Researcher: A binder for this site on the dehydratase ustZ, from Sordariomycetes, has to cover a largely helical surface where tyrosines, leucines and prolines lie among charged and polar groups. It must shield the greasy parts from water without leaving buried polar groups short of partners.

The target sequence is: MASHHQLLCLNILGFRKPGISTEDYRNYMVNVHAPLVAGLMEKYGFLHFTMSHASEQSPQLMDQLYDAQFANTASYDCCVQIVFPSIECFVNMKADPYFKQTVGPDHEKFADTKRSQMMIGWFSPLLINGQQTDSLSAAE

The starting design, an 84-residue minibinder, is: MYKPPELSTREELAEDAAFYLRVARRFAANAERISRMMEEELRSGSGSETRAALASLLMHYDAFMKGARDALGLAEELIRRILS

Backbone model:
């Protein structure tokens, strides 16, 4: 059995800490927090690390997509996707003292950590940077 | 694979120390960049927005400085073990 495309993805639905604007929340996460952890992700074999954030334009943008199928909108402030080939990547990264000493505590600067929701499952890359992956290719 | 220092070879200790040193340099470079941005805000600072901008920059600066200090501490610990 050839199985070389089963990637894991941890999805984090996050909420901003009370008193922080949506702009400051995104700016800290992208420009400060992500740099604090990206080096460890490289060290431990992670493949993708992405963030999406709600903005003040989000309601107006969702109105442009509206129909009954798109009516149920979420209330989280960000979605973080972290992709890795095995659970051991994340287990080993969490065991690194830099993660415990620096990365972990930094979450309290921007996140309402009691509200964060975690889901881990499969990652299937289908269209990346405007290009269909092998999973979508008709070359089979 | 994370390996505790007491179970690590000299080569593994050196590789981890080098990693932490690179992280520390990266974060020090970010802190330096932010310090220049704070200096510019102080030079131009007569608007109502200057206090908010400085508070945000200081928060970012503090995070990178802490990250740099923490990485250096880990690197020093490993280097001392190599030298012992």
């Amino acid at each position: 059995m050839a199985s070389h495309h089963q990637l894991l993805c941890l999805n984090i639905l996050g909420f901003r800490k009370p008193g922080i604007s949506t702009e400051d929340y995104r700016n800290y996460m992208v420009n400060v927090h992500a740099p604090l952890v990206a080096g460890l992700m490289e060290k431990y074999g992670f493949l993708h690390f992405t963030m999406s954030h709600a903005s003040e334009q989000s309601p107006q943008l969702m109105d442009q997509l509206y129909d009954a199928q798109f009516a149920n909108t979420a209330s989280y402030d960000c979605c973080v996707q972290i992709v890795f080939p095995s659970i051991e990547c994340f287990v080993n990264m969490k065991a690194d003292p830099y993660f415990k000493q620096t990365v972990g505590p930094d979450h309290e600067k921007f996140a309402d950590t009691k509200r964060s929701q975690m889901m881990i499952g499969w990652f299937s890359p289908l269209l990346i940077n405007g290009q269909q992956t092998d999973s979508l290719s008709a070359a089979e | 694979m994370y390996k505790p220092p007491e179970l690590s070879t000299r080569e593994e200790l050196a590789e981890d120390a080098a990693f932490y040193l690179r992280v520390a340099r990266r974060f020090a470079a970010n802190a330096e960049r932010i310090s220049r941005m704070m200096e510019e805000e102080l030079r131009s600072g007569s608007g109502s927005e200057t206090r908010a901008a400085l508070a945000s920059l200081l928060m970012h600066y503090d995070a990178f400085m802490k990250g740099a200090r923490d990485a250096l501490g880990l690197a020093e610990e490993l280097i001392r073990r190599i030298l012992s």

Modeller: Every structure and binding outcome discussed here comes from a computational prediction, and none is measured. The binder lays two helices and an N-terminal loop against the target. Each mutant carries one binder edit and is compared with the reference, the best design so far, beginning with the starting sequence.

Researcher: What does Asp70→Asn do in the second helix?

Modeller: Asp70 lies against target Tyr98 and Gln101 and hydrogen-bonds to Thr102. The mutant is predicted to bind more weakly. Asn70 bonds to target Thr102 and the Gln101 backbone, but binder Lys66 loses its own bond to that backbone and sits near target Lys109, another positive charge. The acid may help hold Lys66 in place.

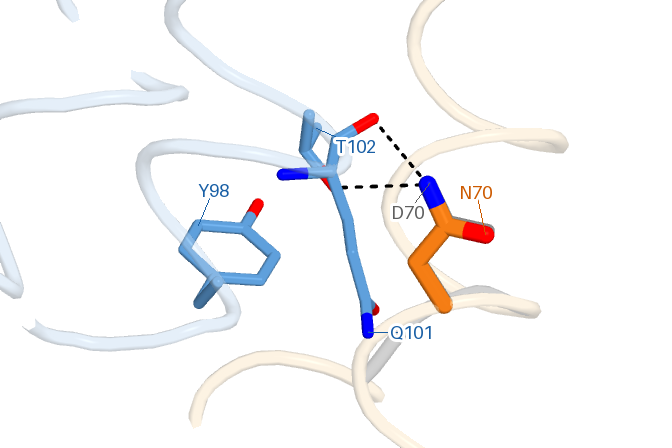
Asp70→Asn, with the old side chain in gray, the new one in orange, and target Tyr98, Gln101 and Thr102 in blue. Dashes in these pictures mark polar contacts in a single prediction; the description keeps to bonds found in a majority of the models.

Researcher: One turn along, Leu74 rests on target Pro97 and Tyr98. How does Leu74→Phe fare?

Modeller: It ranks lower. The ring keeps both partners and reaches target Gln101, while binder Tyr20 and Asp70 also gain contacts. These additions do not explain the decline.

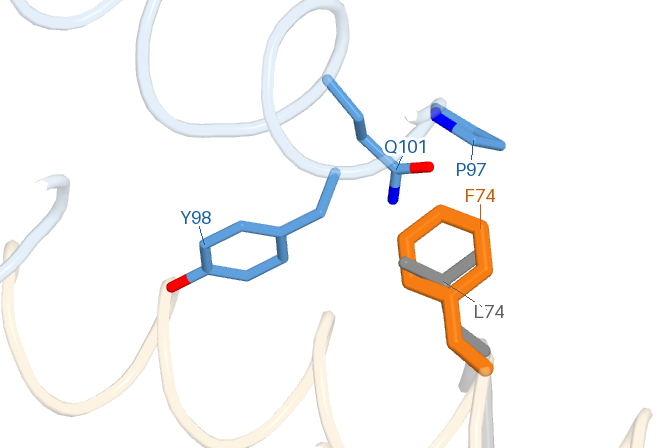
Leu74→Phe beside target Pro97, Tyr98 and Gln101.

Researcher: Earlier in that helix, Met59 touches target Tyr28 and Lys109. What about Met59→Glu?

Modeller: Computed binding is about the same, so the reference stays. Glu59 still touches target Tyr28 but loses Lys109, forming no salt bridge despite the opposite charges. Methionine's contact with that lysine seems to matter little.

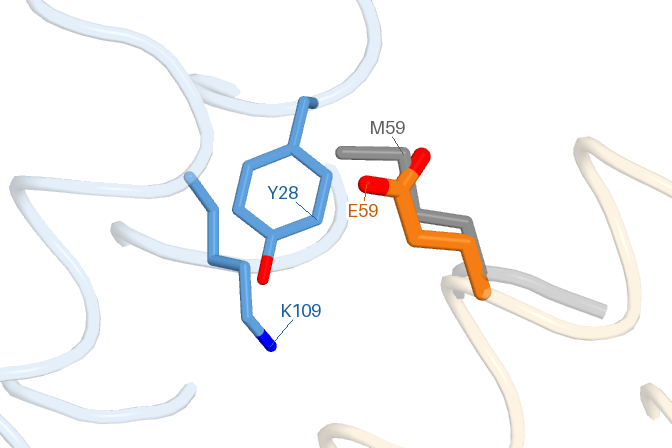
Met59→Glu with target Tyr28 and Lys109.

Researcher: In the first helix, Val23 contacts target Tyr98. What happens with Val23→Met?

Modeller: The mutant is predicted to bind more tightly and becomes the reference. Met23 meets the same tyrosine, while binder Phe27 loses its contact with target Pro35. The longer, more flexible side chain may fit the ring better, though no new partner accounts for the gain.

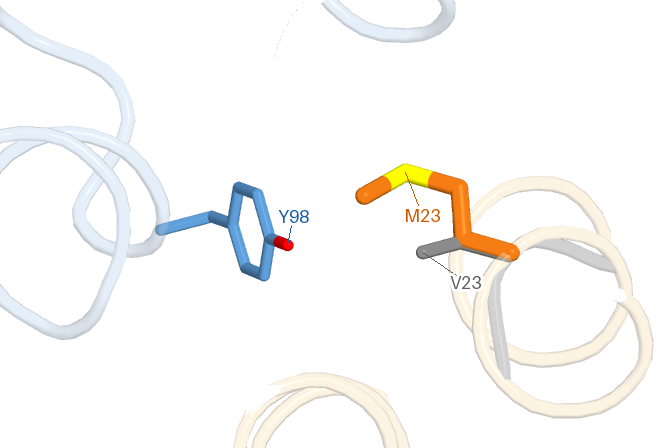
Val23→Met next to target Tyr98.

Researcher: Asp16, also in the first helix, forms a salt bridge with target Lys43. What does Asp16→Gln change?

Modeller: The ranking hardly moves, and Asp16 is kept. Gln16 hydrogen-bonds to target Lys43 and Asp96, so neutral polar contacts plausibly make up for the lost charge pair.

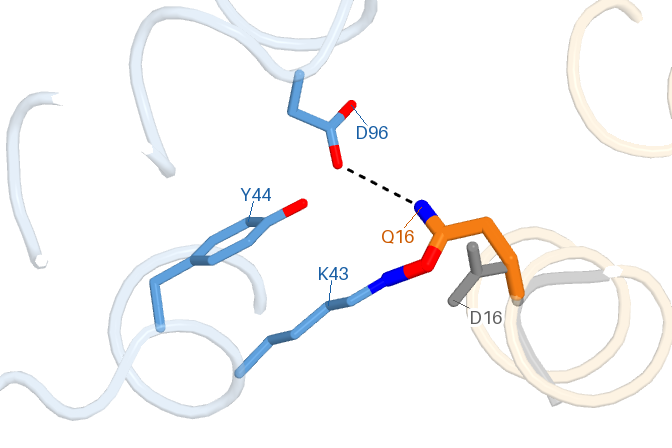
Asp16→Gln among target Lys43, Tyr44 and Asp96.

Researcher: Ala63 in the second helix sits against target Tyr28. How does Ala63→Ile compare?

Modeller: Computed binding goes down sharply. Ile63 touches target Tyr28, Val32 and Leu36, while binder Met59 loses target Lys109. There is probably little room here, so a branched side chain may disturb how the helix lies even as it touches more residues.

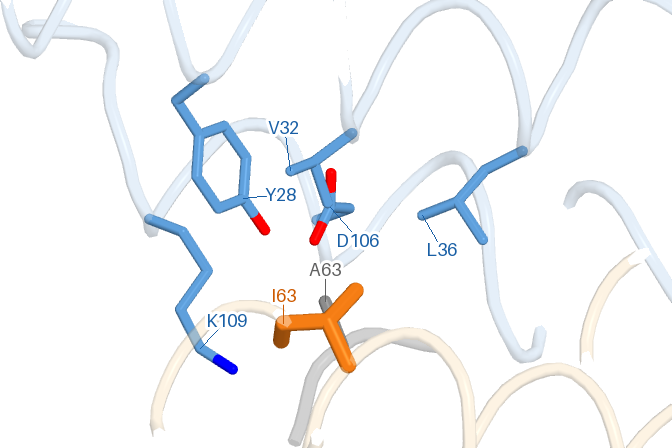
Ala63→Ile with target Tyr28, Val32, Leu36, Asp106 and Lys109.

Researcher: Phe27 in the first helix now leans on target Leu36 and Tyr98. What follows from Phe27→Tyr?

Modeller: The modelled interaction gets weaker. Tyr27 retains both contacts and adds hydrogen bonds to the backbone of target Pro35 and Leu36. Those bonds may not repay the cost of fitting a longer side chain and stripping water from its hydroxyl.

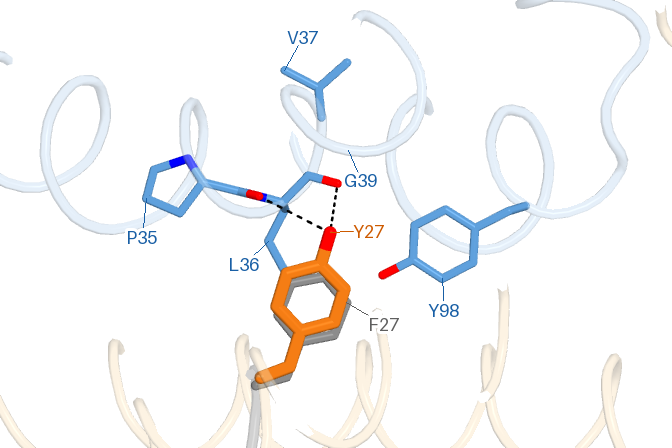
Phe27→Tyr near target Pro35, Leu36 and Tyr98.

Researcher: What about Asp70→His? In this reference, the aspartate touches target Tyr98 and bonds to Thr102.

Modeller: It comes out behind in the prediction. His70 preserves those contacts, rests against target Gln101 and Thr102, and bonds to the Gln101 backbone. As with asparagine, binder Lys66 gives up that backbone and lies near target Lys109. This suggests that hydrogen bonding cannot replace the negative charge at position 70.

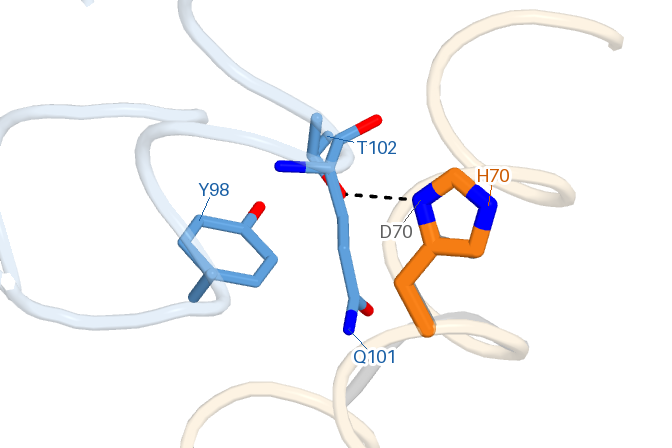
Asp70→His beside target Tyr98, Gln101 and Thr102.

Researcher: Tyr2, in the binder's N-terminal loop, nestles among target Tyr44, Asn92, Ala95, Asp96 and Pro97. What does Tyr2→Arg do?

Modeller: This mutant is predicted to bind more weakly. Arg2 finds no lasting partner, even with an acid in that patch. A broad aromatic ring probably suits the surface better than a flexible, charged chain that is well solvated in water.

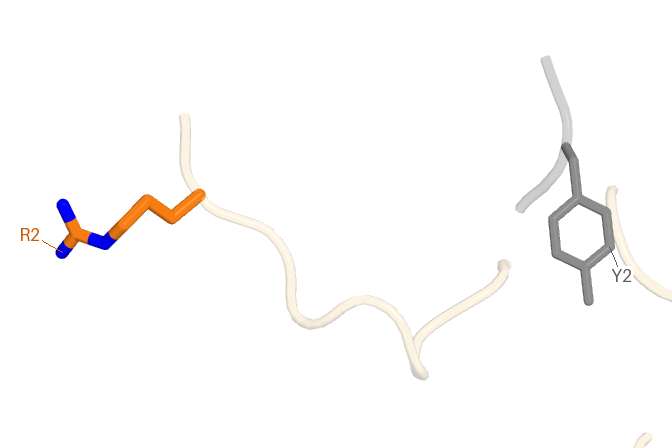
Tyr2→Arg, with the old binder laid onto the new pose and no target residue close enough to draw.

Researcher: Phe19 in the first helix covers target Gly39, Leu40 and Lys43. And Phe19→Lys?

Modeller: It ranks far lower. Lys19 touches only target Lys43. Elsewhere, binder Tyr20 gains a hydrogen bond to that lysine, and binder Ala63 loses target Tyr28. The likely cost is uncovering a nonpolar patch while bringing two positive charges together.

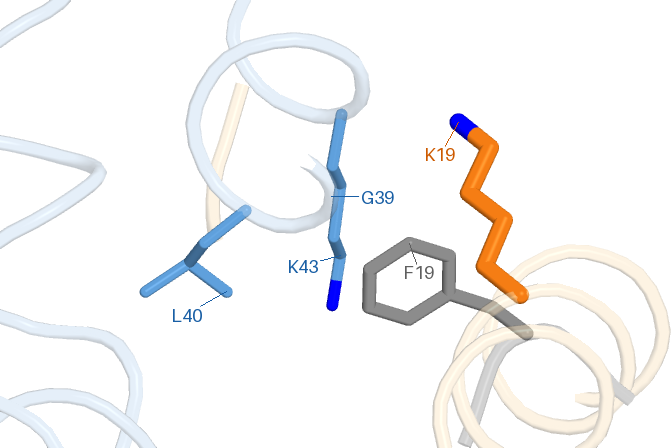
Phe19→Lys with target Gly39, Leu40 and Lys43.

Researcher: Returning to Ala63 and its contact with target Tyr28, how does Ala63→His fare?

Modeller: It falls far behind in the prediction. The binder's placement is too uncertain for new contacts to be described. Together with isoleucine, the result suggests that this position has room only for something small.

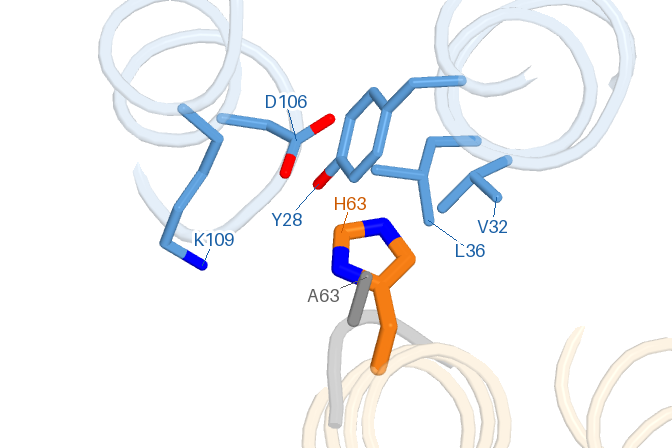
Ala63→His with target Tyr28, Val32, Leu36, Asp106 and Lys109.

Researcher: Gly67 in the second helix just grazes target Leu36, Tyr98 and Thr102. What is the effect of Gly67→Ala?

Modeller: The modelled interaction is essentially unchanged, and glycine stays. Ala67 brushes the same residues just as lightly. Alanine generally favors a helix more than glycine does, but here the methyl group seems merely tolerated.

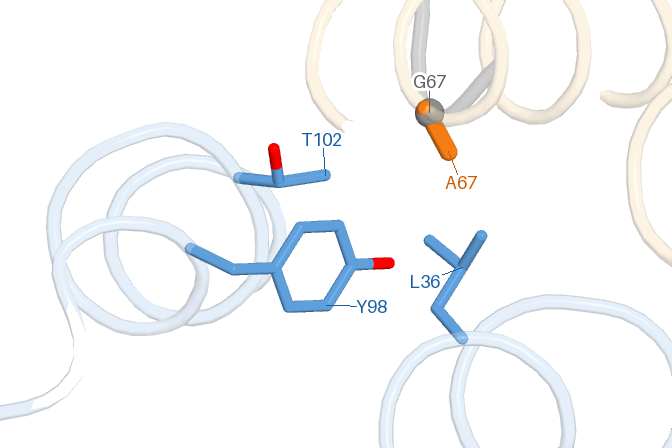
Gly67→Ala near target Leu36, Tyr98 and Thr102.

Researcher: How does Asp70→Phe compare, given the aspartate's contact with target Tyr98 and its bond to Thr102?

Modeller: Computed binding goes down a long way. Phe70 lies against target Pro97, Tyr98 and Gln101, but the Thr102 bond is gone. Binder Lys66 again loses its backbone bond, binder Ala63 leaves target Tyr28, and binder Tyr20 gains a bond to target Lys43. Giving up both charge and hydrogen bonding may explain why this costs more than asparagine or histidine.

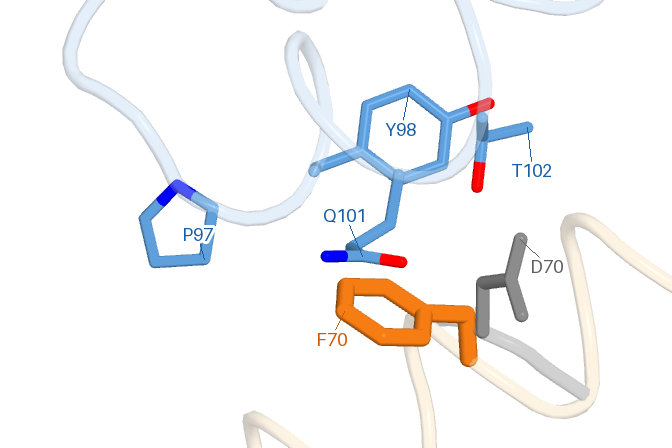
Asp70→Phe beside target Pro97, Tyr98, Gln101 and Thr102.

Researcher: Tyr20 in the first helix both touches and hydrogen-bonds to Asp96, in a target loop. What happens with Tyr20→Val?

Modeller: The mutant is predicted to bind much more weakly. Val20 makes no consistent contact with the target. It has no hydroxyl to offer the acid and is presumably too short to span the gap.

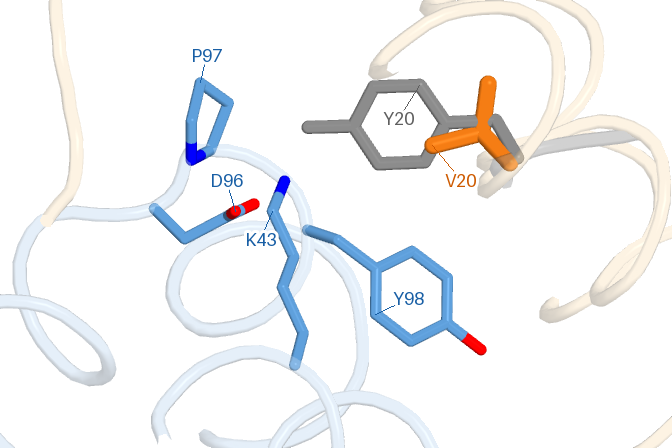
Tyr20→Val with target Lys43, Asp96, Pro97 and Tyr98.

Researcher: What about Phe27→Asp, replacing the ring that leans on target Leu36 and Tyr98?

Modeller: It comes out ahead in the prediction and becomes the reference, with Met23 retained. Asp27 hydrogen-bonds to target Tyr98. Binder Met23 now reaches target Leu40 and binder Ala71 meets target Tyr98, while binder Ala63 loses target Tyr28. Since tyrosine ranks lower here, polarity alone is an unlikely explanation. A short polar side chain may supply a bond while letting its neighbors settle closer.

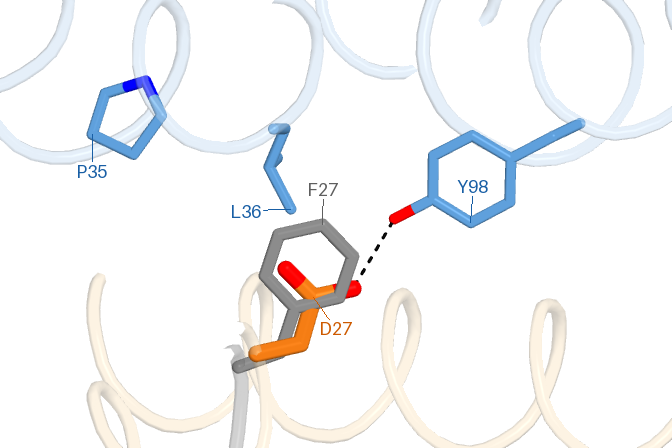
Phe27→Asp near target Pro35, Leu36 and Tyr98.

Researcher: Met59 still touches target Tyr28 and Lys109. What does Met59→Gly do?

Modeller: It ranks about level with the reference and is not carried forward. Gly59 has no persistent target contact, and binder Met23 loses target Leu40. As with glutamate, the inference is that the side chain at position 59 contributes little.

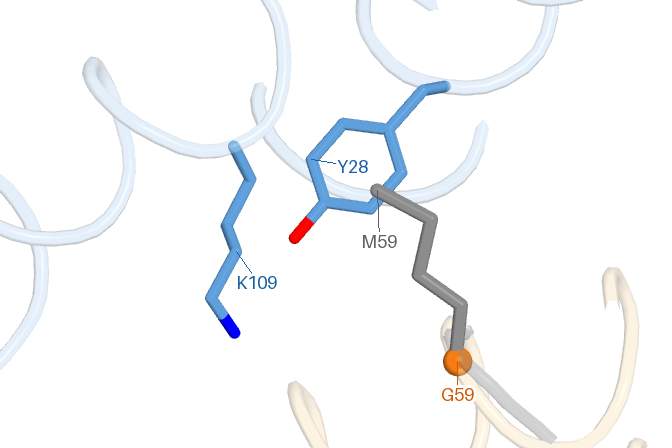
Met59→Gly with target Tyr28 and Lys109.

Researcher: And Phe19→Leu, where the ring covers target Gly39, Leu40 and Lys43?

Modeller: The modelled interaction gets weaker. Leu19 reaches only target Lys43, so hydrophobic character alone appears insufficient. Glycine leaves a shallow spot on a helix, which a flat ring can cover well. Leucine adds no positive charge, which may be why it costs less than lysine.

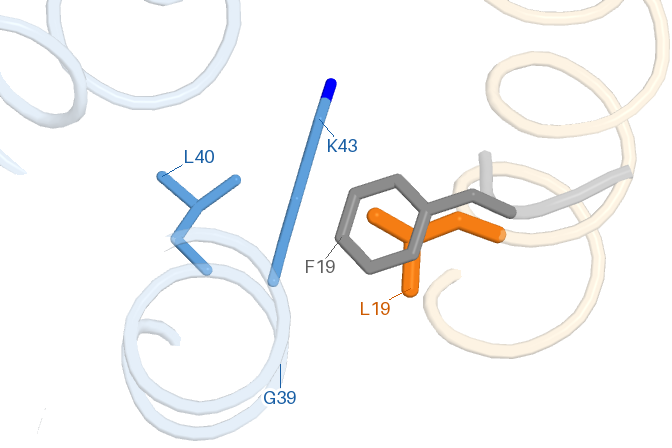
Phe19→Leu beside target Gly39, Leu40 and Lys43.

Researcher: Met37, farther along the first helix, has no regular partner on the target. How does Met37→Arg fare?

Modeller: Computed binding stays about where it is, and the reference is unchanged. Arg37 finds no partner either, as expected for a position outside the interface.

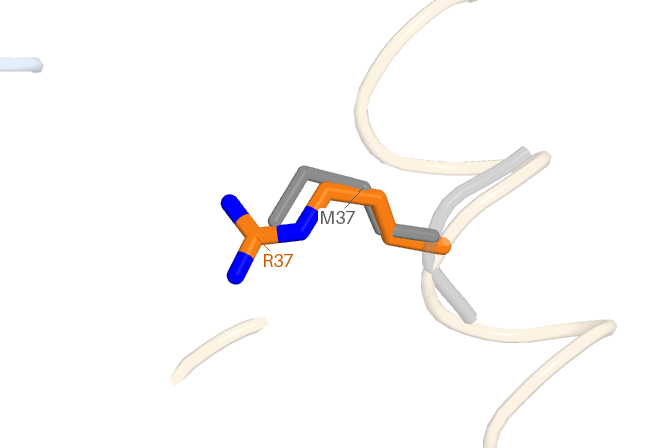
Met37→Arg, with no target residue near enough to draw.

Researcher: Which design is best overall?

Modeller: The one carrying Val23→Met and Phe27→Asp. It ranks far higher than the start, and its interface is predicted with confidence.

Its sequence is: MYKPPELSTREELAEDAAFYLRMARRDAANAERISRMMEEELRSGSGSETRAALASLLMHYDAFMKGARDALGLAEELIRRILS

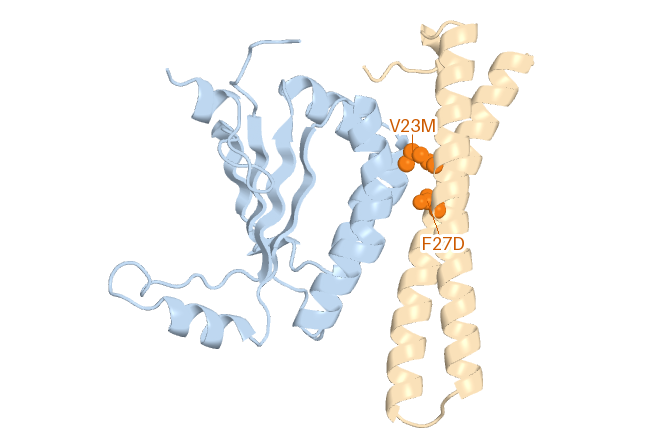
The whole final complex, with the target in pale blue, the binder in pale orange, and the changed binder side chains, Met23 and Asp27, as orange spheres.

Researcher: So what does this target want from a binder?

Modeller: The predictions favor surrounding target Tyr98 with nonpolar side chains and short acids. On the binder, that means methionine over valine at 23, leucine over phenylalanine at 74, and aspartate over either aromatic ring at 27. Aspartate is also preferred at 70, where it bonds to target Thr102 and may position binder Lys66.

They favor aromatic residues at three other binder positions: Tyr2 against the patch around target Ala95 and Pro97, Phe19 over target Gly39 and Leu40, and Tyr20 bonded to target Asp96. Binder position 63 is best kept small. Position 16 accepts aspartate or glutamine, 67 accepts glycine or alanine, and 37 and 59 tolerate the replacements tried.

In the final model, binder His60 and Phe64 also cover the area around target Val32, binder Arg26 forms a salt bridge with target Glu42, and binder Met1 touches target Asn92, though no edit tests their importance.

The predictions argue against bulk at binder position 63, a positive charge at 19, removing the acid at 70, and giving up the rings at 2, 19 and 20. Several mutants gain contacts and still rank lower, so a side chain's size, shape and charge appear to matter more than how many residues it reaches.